# Side-chain edits to a minibinder against an enterococcal Mga helix-turn-helix protein

The starting design was a helical minibinder of 94 residues, modelled against a largely helical surface of an Mga helix-turn-helix domain-containing protein from Enterococcus. All structures and effects on binding described here came from calculation rather than experiment.

Target sequence: MYELLLEKEARLFFGLVQTLAQKNGQSLAQLTEGLAASAHQILLSIHRWRVKGQHLQVGVDVVKDNGRLYVLKSENFDQRTLFAQLLQNSIAVDFLWLLWHNPSFGIGELAQATFHSPQTIRRLLRGVLPLLSQYDLQLTLQKRPVIQGAEAQLRFFYLHLTFLQEGIWGGEEPKHALDQVSRLGAERRKQGSLIEGDWFDHQWIEATLGLGEYVVNERGFRFLWHQLSGLEPVWVSGQLDQALRRFFDYESIFLPYERELSGALYRILLMALLFKGDLSLALTKEKVSINVSVNRLERLFQEYLPQYDQLKALHPELGACYGMILQEFRQMLSPLKRAGSC

Starting binder sequence: SDEEDLEIFFEDLRRRFTRAFIHYIFSSKSPIDEEAIEKFARDFLREYEGFLNFFARYLERETGTSVGVREKAFEILLPILKKWGNRLVGIFLR

Structure prediction before any mutation:
Amino acid sequence: MYELLLEKEARLFFGLVQTLAQKNGQSLAQLTEGLAASAHQILLSIHRWRVKGQHLQVGVDVVKDNGRLYVLKSENFDQRTLFAQLLQNSIAVDFLWLLWHNPSFGIGELAQATFHSPQTIRRLLRGVLPLLSQYDLQLTLQKRPVIQGAEAQLRFFYLHLTFLQEGIWGGEEPKHALDQVSRLGAERRKQGSLIEGDWFDHQWIEATLGLGEYVVNERGFRFLWHQLSGLEPVWVSGQLDQALRRFFDYESIFLPYERELSGALYRILLMALLFKGDLSLALTKEKVSINVSVNRLERLFQEYLPQYDQLKALHPELGACYGMILQEFRQMLSPLKRAGSC
Amino acid sequence: SDEEDLEIFFEDLRRRFTRAFIHYIFSSKSPIDEEAIEKFARDFLREYEGFLNFFARYLERETGTSVGVREKAFEILLPILKKWGNRLVGIFLR
Repeated sequence: MYELLLEKEARLFFGLVQTLAQKNGQSLAQLTEGLAASAHQILLSIHRWRVKGQHLQVGVDVVKDNGRLYVLKSENFDQRTLFAQLLQNSIAVDFLWLLWHNPSFGIGELAQATFHSPQTIRRLLRGVLPLLSQYDLQLTLQKRPVIQGAEAQLRFFYLHLTFLQEGIWGGEEPKHALDQVSRLGAERRKQGSLIEGDWFDHQWIEATLGLGEYVVNERGFRFLWHQLSGLEPVWVSGQLDQALRRFFDYESIFLPYERELSGALYRILLMALLFKGDLSLALTKEKVSINVSVNRLERLFQEYLPQYDQLKALHPELGACYGMILQEFRQMLSPLKRAGSC
Repeated sequence: SDEEDLEIFFEDLRRRFTRAFIHYIFSSKSPIDEEAIEKFARDFLREYEGFLNFFARYLERETGTSVGVREKAFEILLPILKKWGNRLVGIFLR
């Protein structure tokens, strides 16, 4: 859903790269149908990418040969870097940061600053309302726009926006993630915006994860992110521990990394219990498909974790998150992956 | 054509500068005068060398020489960024 932050041309180019990564060498006719865009629009997006020098900077290009398009990727290509580069030219992102720094400014000032009509700005911002709603945030587009929602949810969204723009995900650089949590918190405290906790079902969290009573307030928010960061080992207990013991009985290949894998699953579930939004940002750069091990893990979670179906309804991406976690550990167990070409 | 590519370049430059300068406006604790705007614009061109490099290559094609084109590119782009910075100050800090 983060593609909603991209403007039309950037979103088209991102979709083109993803489509060709799945099946390279498609004809322009196939691509115009699949991307709902003209051949001219597709070719123009490639040309503008090259003129900006971004193909060299990001290490991805699209070339045409005999009416077919091919994506070419460098050895160091990272899809997150591509997305971050495409976000450099997003009015929606500019407006979201304007609201973060000074909520007294309106659409008129942004329209003047960007040389667009207020009508154009409103249209672009309406396009991101579904993404904000995924984070349990509402944006009014009246004369003075306001983002409404819990302060913890607002900070969670802007933390994720920071990661998207940097192309660096919190799981890879935990200290950087904590520094950004601290920076965003300091900026909001200067504006008088504080986290006032007591919106969690503490009994549900304790029963599911074995975590004692925890109140997310201004003092506790950074400590919470220590729990989520992976910088410290975790002792998995409660109903999650019961489910994972059964999982490792079925999936003994993971036993060499039992503690680390259990910690990663604990952290994604804790994040799911505490926040609304897209949890996949906390994970690896590789896309994976749902498999038998993911299905087994989810059946065990349904059996052992209270209200797992409600948690899954709030976070439909959880299966993909588990797939990415399991694939990372499977790669650590396989020497062929380290030698493979991409 | 070179003309179309130059339009793409200036649109990208303007949008990237606008984002960076708006952030500067709201994070700065000091008044933003002409000297501050010039310093920001100079720092922007040094940080985002790709813009300077692109324009220097354009100038090399137009003049037929590589001698001094990077300095000339800097001399042409800097006043443009300063004008954009002054405009943004007028919008947000009036």

Helix 1 of the binder supplied most of the interface. At one end, its Asp5 and Ile8 met the target helix bearing His47 and Val51. In the middle, its Arg15, Arg16 and Arg19 hydrogen-bonded to the target segment from Leu87 to Ser90, and farther along its Phe26 lay against target Leu98 and Phe105. Helix 4 covered the surface around target Ala113, while Phe54 of helix 3 reached target Val51. Each mutant was compared with its parent, the best design up to that point.

1. The first mutant, p.Tyr48His, altered a binder loop residue that had no stable contact with the target. Predicted affinity increased, and the edit was carried forward. The histidine made no lasting contact either, so the interface offered no explanation for the gain.

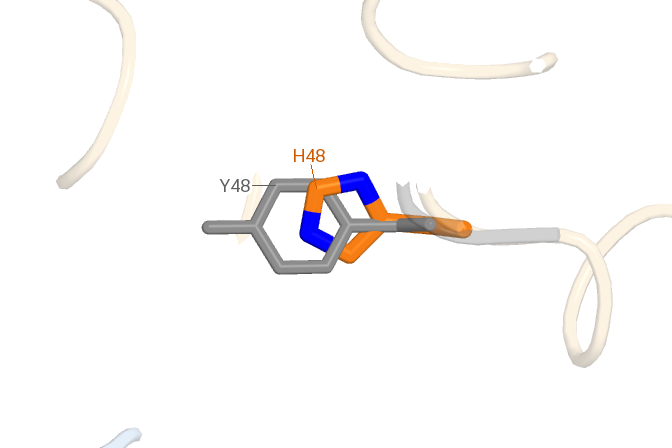
The p.Tyr48His site, with the old side chain in gray and the new in orange; target residues, blue in close-ups, are too distant to appear here. Only one of the repeated predictions is pictured each time, with dashes for its possible hydrogen bonds; the text follows the consensus of the predictions, so the two can differ.

2. In p.Glu11Met + p.Phe26Asp + p.Phe54Glu, the replaced glutamate had grazed target Arg48, Phe26 had rested on target Leu98, His101, Asn102 and Phe105, and Phe54 had covered target Val51. The predicted loss was large, and the parent was retained. The mutant could not be placed reliably on the target. Carboxylates are poor substitutes for aromatic rings against nonpolar surfaces, which may explain the result, although no edit was isolated.

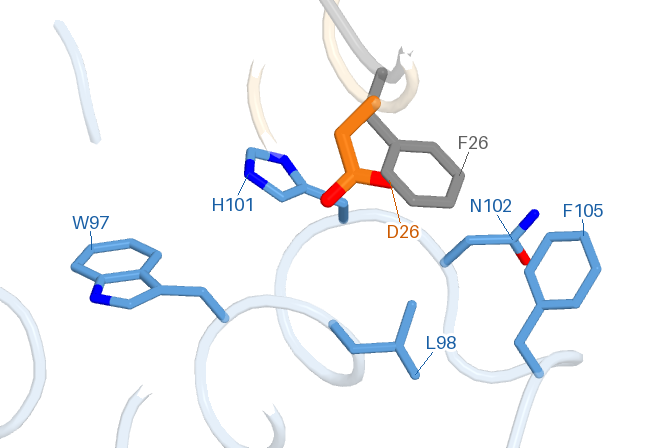
The p.Phe26Asp edit, superposed on the parent's pose, with target Trp97, Leu98, His101, Asn102 and Phe105.

3. The pair p.Arg16Asp + p.Phe54Leu replaced an arginine that lay against and hydrogen-bonded to target Gln88, along with the ring on target Val51. By the model, this mutant was far less likely to bind, and it was discarded. No dependable arrangement of the complex emerged. The aspartate was the more drastic change, reversing the charge and probably falling short of the glutamine.

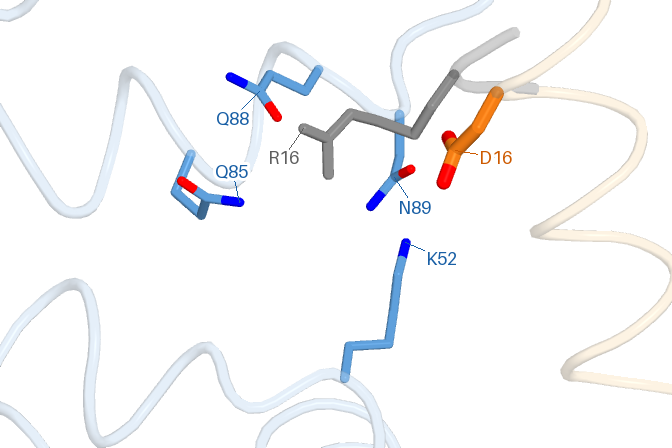
The p.Arg16Asp edit beside target Lys52, Gln85, Gln88 and Asn89.

4. Mutant p.Asp5Ile + p.Arg16Ala + p.Arg19Glu altered polar anchors along helix 1. Binder Asp5 had hydrogen-bonded to target His47 and Arg16 to target Gln88, while Arg19 had linked the backbone of target Leu87, Gln88 and Ser90 to a salt bridge with target Asp94. Predicted affinity decreased sharply, leaving the parent in place. The new contacts were uncertain, but a glutamate facing target Asp94 would plausibly have turned attraction into repulsion.

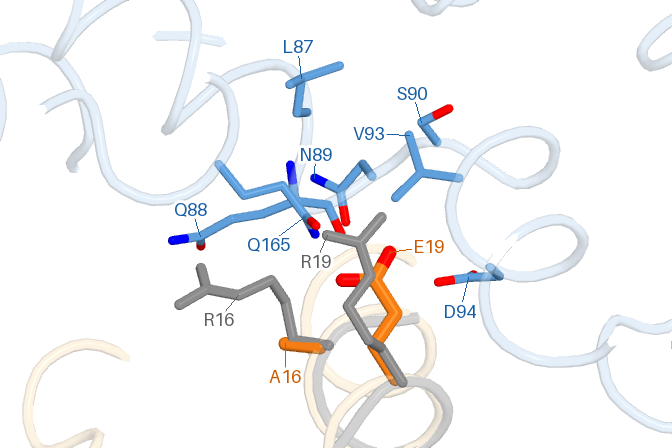
The p.Arg19Glu and p.Arg16Ala edits, superposed on the parent's pose, near target Leu87, Gln88, Ser90 and Asp94.

5. With p.Arg15Gln + p.Arg16Leu, two neighboring arginines were exchanged. The first had formed a salt bridge with target Glu7 and a hydrogen bond to the backbone of target Asn89, and the second had engaged target Gln88. The combination was expected to hurt greatly and was not kept. Its binding geometry was unresolved. Glutamine carries no charge and a leucine side chain cannot hydrogen-bond, so either edit could have weakened this polar network.

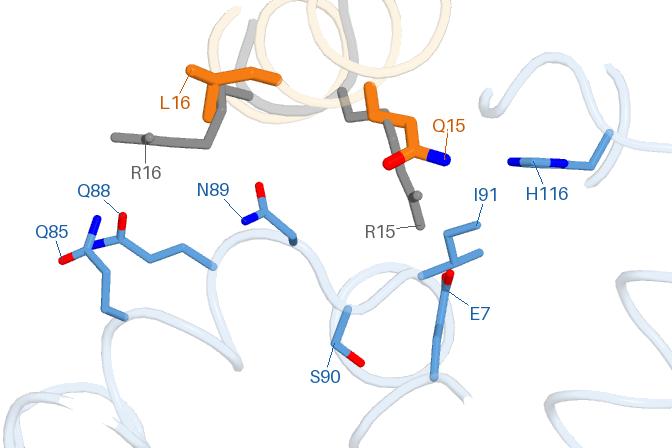
The p.Arg15Gln and p.Arg16Leu edits with target Glu7, Gln85, Gln88 and Asn89.

6. The edits p.Arg16Ser + p.Ile91Ser + p.Phe92Lys changed the partner of target Gln88 and two hydrophobic residues of helix 4. Binder Ile91 had lain across target Glu109, Gln112 and Ala113, and binder Phe92 across target Leu98, Phe105, Glu109 and Ala113. A large predicted loss followed, and the parent stood. No trustworthy pose was obtained. A small hydroxyl group and a charged amine presumably covered this patch poorly, though the change at position 16 may also have contributed.

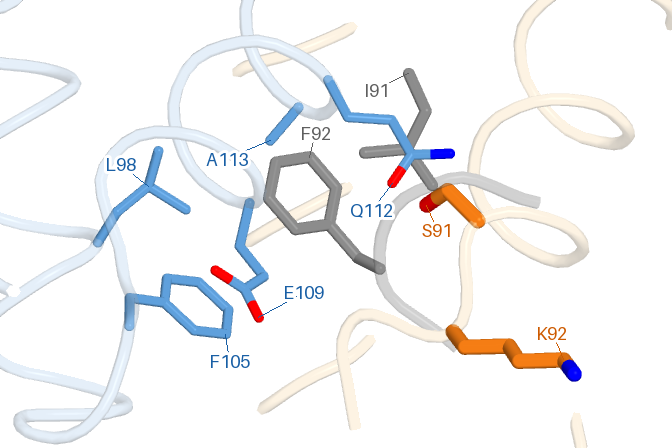
The p.Ile91Ser and p.Phe92Lys edits facing target Leu98, Phe105, Glu109, Gln112 and Ala113.

7. In p.Ile22Met + p.Arg87His, the isoleucine had lacked a persistent partner, whereas the arginine had hydrogen-bonded to the backbone of target Gln112 and leaned on target Phe115. There was a predicted gain, and this mutant became the parent. Binder His87 preserved both interactions, and Met22 brushed target Asp94 and Leu98. The methionine's longer reach or the histidine's lower flexibility may have helped, but their effects were not separated.

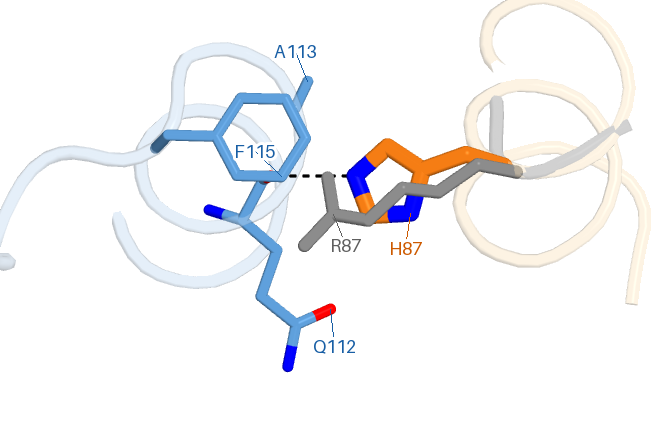
The p.Arg87His edit beside target Gln112, Ala113 and Phe115.

8. Mutant p.Asp5Met + p.Arg19Tyr + p.Phe92Trp replaced, respectively, the hydrogen-bonding partner of target His47, the salt-bridge partner of target Asp94 and a ring on target Leu98 and Phe105. The model made binding much less likely, and the edits were dropped. The complex was too uncertain to yield contacts. Tyrosine could not have supplied arginine's positive charge, and tryptophan may have been too bulky for its site.

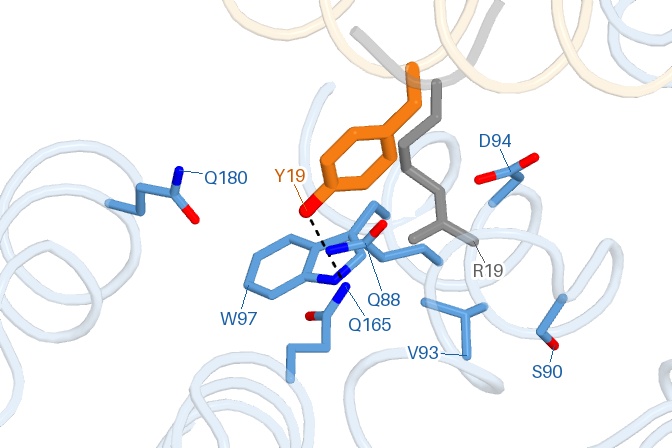
The p.Arg19Tyr edit among target Gln88, Ser90, Val93, Asp94 and Trp97.

9. The single edit p.Arg15His exchanged the arginine that paired with target Glu7 and bonded to the backbone of target Asn89. Predicted affinity decreased, so the arginine stayed. Histidine kept the backbone bond, touched target Ile91 and hydrogen-bonded to target Asp94, but the salt bridge was gone. Binder Arg14 also lost a backbone bond to target Thr114, and binder Arg19 its contact with target Val93. The new interactions apparently did not compensate for a long, charged side chain reaching the glutamate.

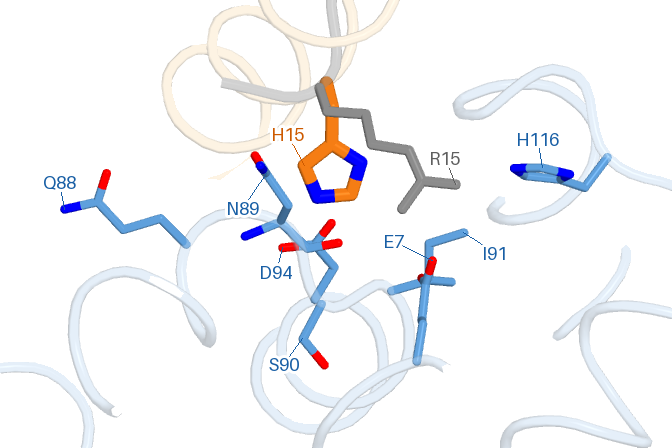
The p.Arg15His edit with target Glu7, Asn89, Ile91 and Asp94.

10. The combination p.Arg14Glu + p.Arg19Gln + p.Phe26Val lay wholly in helix 1. In the parent, Arg14 had contacted target Thr114 and Phe115, Arg19 had held target Asp94 and the nearby backbone, and Phe26 had covered target Leu98, His101 and Phe105. These edits were expected to hurt severely, and none was retained. No convincing pose was found. Loss of positive charge and a smaller hydrophobic side chain were both plausible causes.

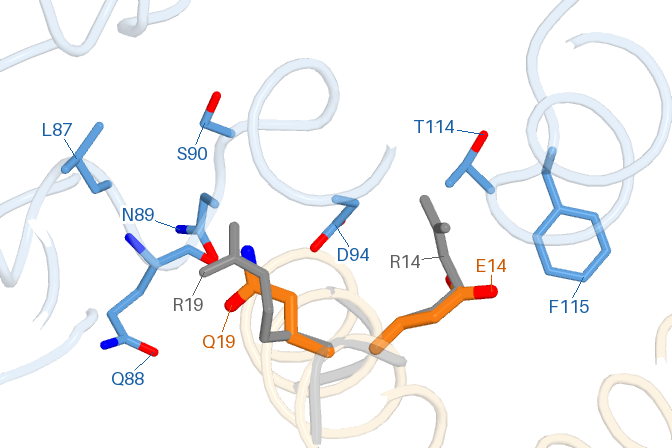
The p.Arg19Gln and p.Arg14Glu edits, superposed on the parent's pose, with target Gln88, Asp94, Thr114 and Phe115.

11. In p.Val67Pro + p.His87Ala, a loop valine with no regular target contact was changed together with the histidine that met target Gln112 and Phe115. The result was a predicted loss, and the parent was kept. Neither new residue held a contact with the target. Removing the histidine's hydrogen bond and ring was the simplest explanation, although proline might also have strained the loop.

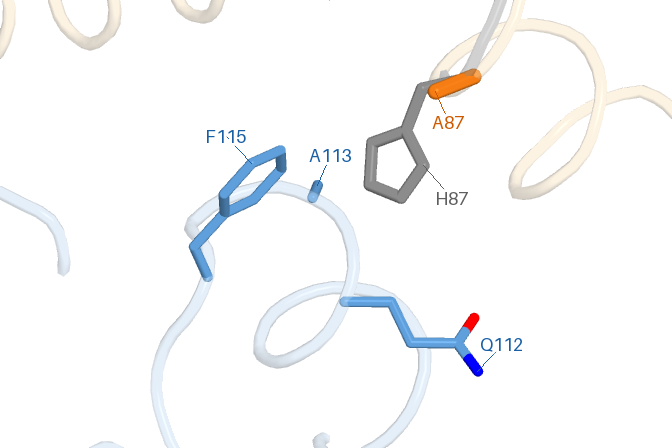
The p.His87Ala edit opposite target Gln112, Ala113 and Phe115.

12. Mutant p.Thr18Ile + p.Ser27Thr + p.Phe54Leu altered a threonine that skimmed target Ala113, a serine without a stable partner and the ring on target Val51. Predicted affinity increased, and all three edits passed into the new parent. Binder Leu54 now lay against target Gln54 and His55, Ile18 lightly met target Ala113 and Thr114, and Thr27 just reached target His101. Elsewhere, binder Phe51 gained target His55 and binder Arg16 gained target Leu56 and the Gln85 backbone, while binder Arg14 lost its bond to target Thr114. A closer fit against the target loop may have contributed. Because the leucine was tolerated here, p.Arg16Asp became the likelier cause of the loss in mutant 3.

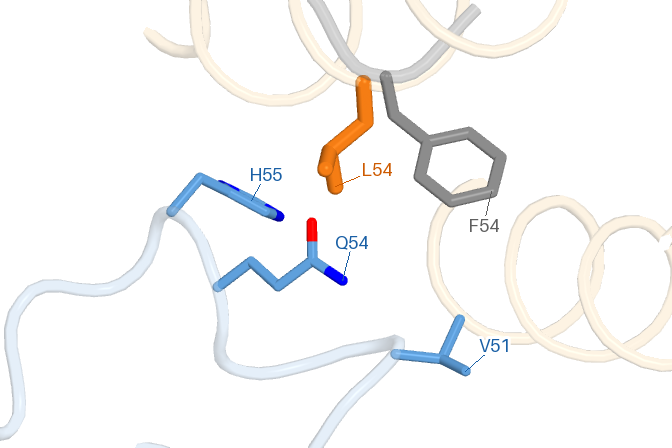
The p.Phe54Leu edit with target Val51, Gln54 and His55.

13. The edits p.Arg19Leu + p.Leu54Ile + p.Phe92Tyr affected the arginine at target Asp94, the leucine on target Gln54 and His55, and the helix 4 ring on target Leu98 and Phe105. Predicted affinity fell steeply, and the parent remained. The mutant's position on the target was undetermined. Two edits were fairly conservative, so suspicion fell mainly on Leu19, whose side chain could form neither a salt bridge nor hydrogen bonds.

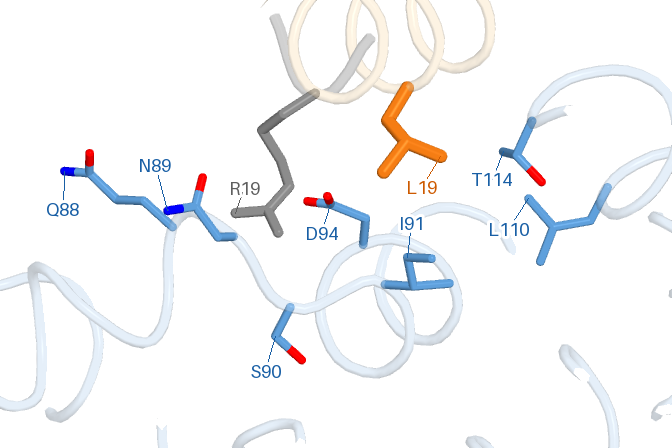
The p.Arg19Leu edit near target Gln88, Asn89, Ser90 and Asp94.

14. In p.Ile18Ala + p.Phe26Pro, the isoleucine had made glancing contact with target Ala113 and Thr114, and the phenylalanine had sat against target Leu98, His101, Asn102 and Phe105. By the model, the mutant was far less likely to bind, and it was set aside. Binder Pro26 retained only target His101, and Ala18 merely grazed target Ala113. Binder Met22 settled against target Asp94, but binder Arg15 and His87 parted from target Ile91 and Ala113, respectively. Proline probably cost both aromatic packing and helix stability, with the smaller alanine possibly adding to the effect.

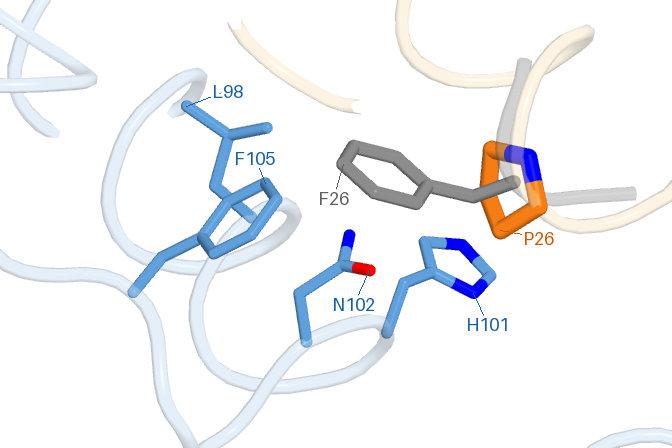
The p.Phe26Pro edit facing target Leu98, His101, Asn102 and Phe105.

15. The single edit p.Phe51Leu replaced a helix 3 ring that rested on target His55. Predicted affinity was essentially unchanged, and the parent was kept. Leucine made no persistent contact. Binder Arg16 traded target Leu56 and Gln85 for a hydrogen bond to target Gln54, while binder Ile18 and Leu54 gained packing against target Thr114 and Lys52, respectively. The ring's contact therefore seemed either minor or readily compensated.

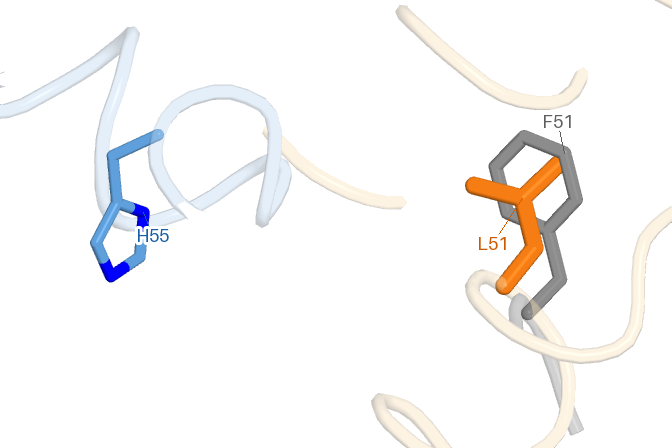
The p.Phe51Leu edit beside target His55.

16. Mutant p.Arg19Lys + p.Leu88Val changed a leucine on target Ala113 and the arginine that paired with target Asp94 while bonding to the backbone of target Leu87 and Ser90. The pair was expected to hurt and was not adopted. Binder Lys19 kept the salt bridge but not the backbone bonds, and Val88 had no steady partner. Binder Arg16 also lost target Leu56 and Gln85, although binder Ile18, Thr27 and Leu54 gained packing. Charge alone may thus have been insufficient at position 19, but the shorter valine could have shared responsibility.

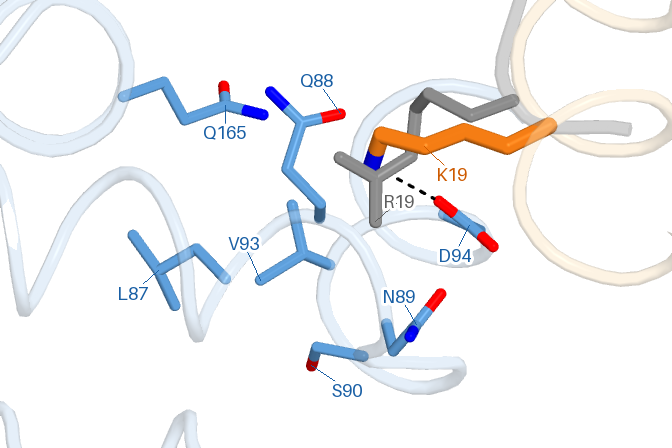
The p.Arg19Lys edit with target Leu87, Gln88, Ser90, Val93 and Asp94.

17. In p.Gly50Asn + p.Asn53Asp, both on helix 3, the glycine had only just met target His55 and the asparagine had made no lasting contact. The model found binding about as likely as before, so the parent stood. Binder Asn50 reached target Gln57, while Asp53 remained unengaged. Packing gained by binder Ile18 and Leu54 may have offset contacts lost by binder Arg16 and Phe51.

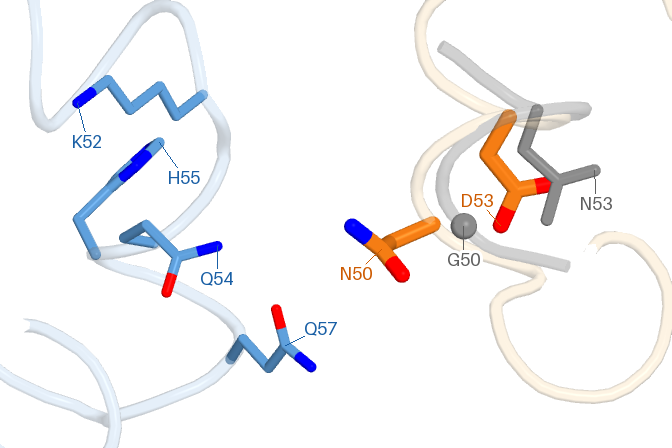
The p.Gly50Asn and p.Asn53Asp edits near target Lys52, Gln54, His55 and Gln57.

The best design overall was mutant 12, which differed from the start by p.Thr18Ile + p.Ile22Met + p.Ser27Thr + p.Tyr48His + p.Phe54Leu + p.Arg87His. Its predicted gain over the starting design was large, and its interface was modelled with confidence.

Final binder sequence: SDEEDLEIFFEDLRRRFIRAFMHYIFTSKSPIDEEAIEKFARDFLREHEGFLNLFARYLERETGTSVGVREKAFEILLPILKKWGNHLVGIFLR

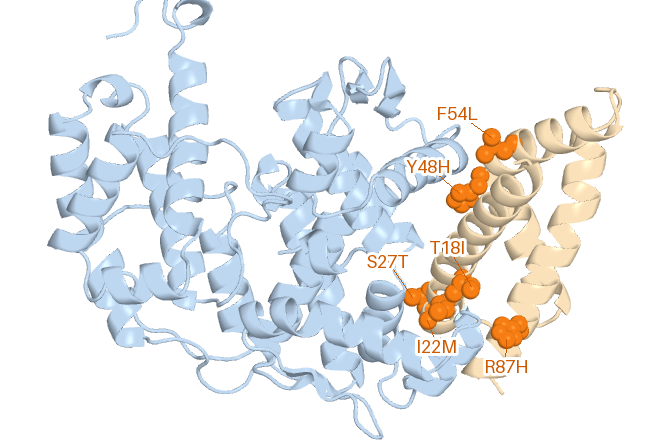
The whole final complex, with the target in pale blue, the binder in pale orange and side chains that differ from the start as orange spheres.

Taken together, the predictions favored a polar center flanked by hydrophobic packing. The center relied on binder arginines: Arg15 for target Glu7 and Asn89, Arg16 for target Gln85 and Gln88, and Arg19 for target Asp94 and the nearby backbone. Beside it, they favored phenylalanines at binder positions 26 and 92 against target Leu98 and Phe105, aliphatic side chains at 88 and 91 over target Ala113, and a residue at 87, such as histidine, able to both hydrogen-bond and pack. Of these positions only 15 was edited alone, so the other assignments remained inferences.

Predicted gains came with modest edits outside the arginine center and the paired rings, including methionine at binder position 22 and leucine at 54, while positions 50, 51 and 53 tolerated the changes tried. The predictions disfavored designs that shortened, neutralized or reversed the charge of the central arginines, placed charged or small polar residues on the hydrophobic patch, or put proline at position 26 of helix 1.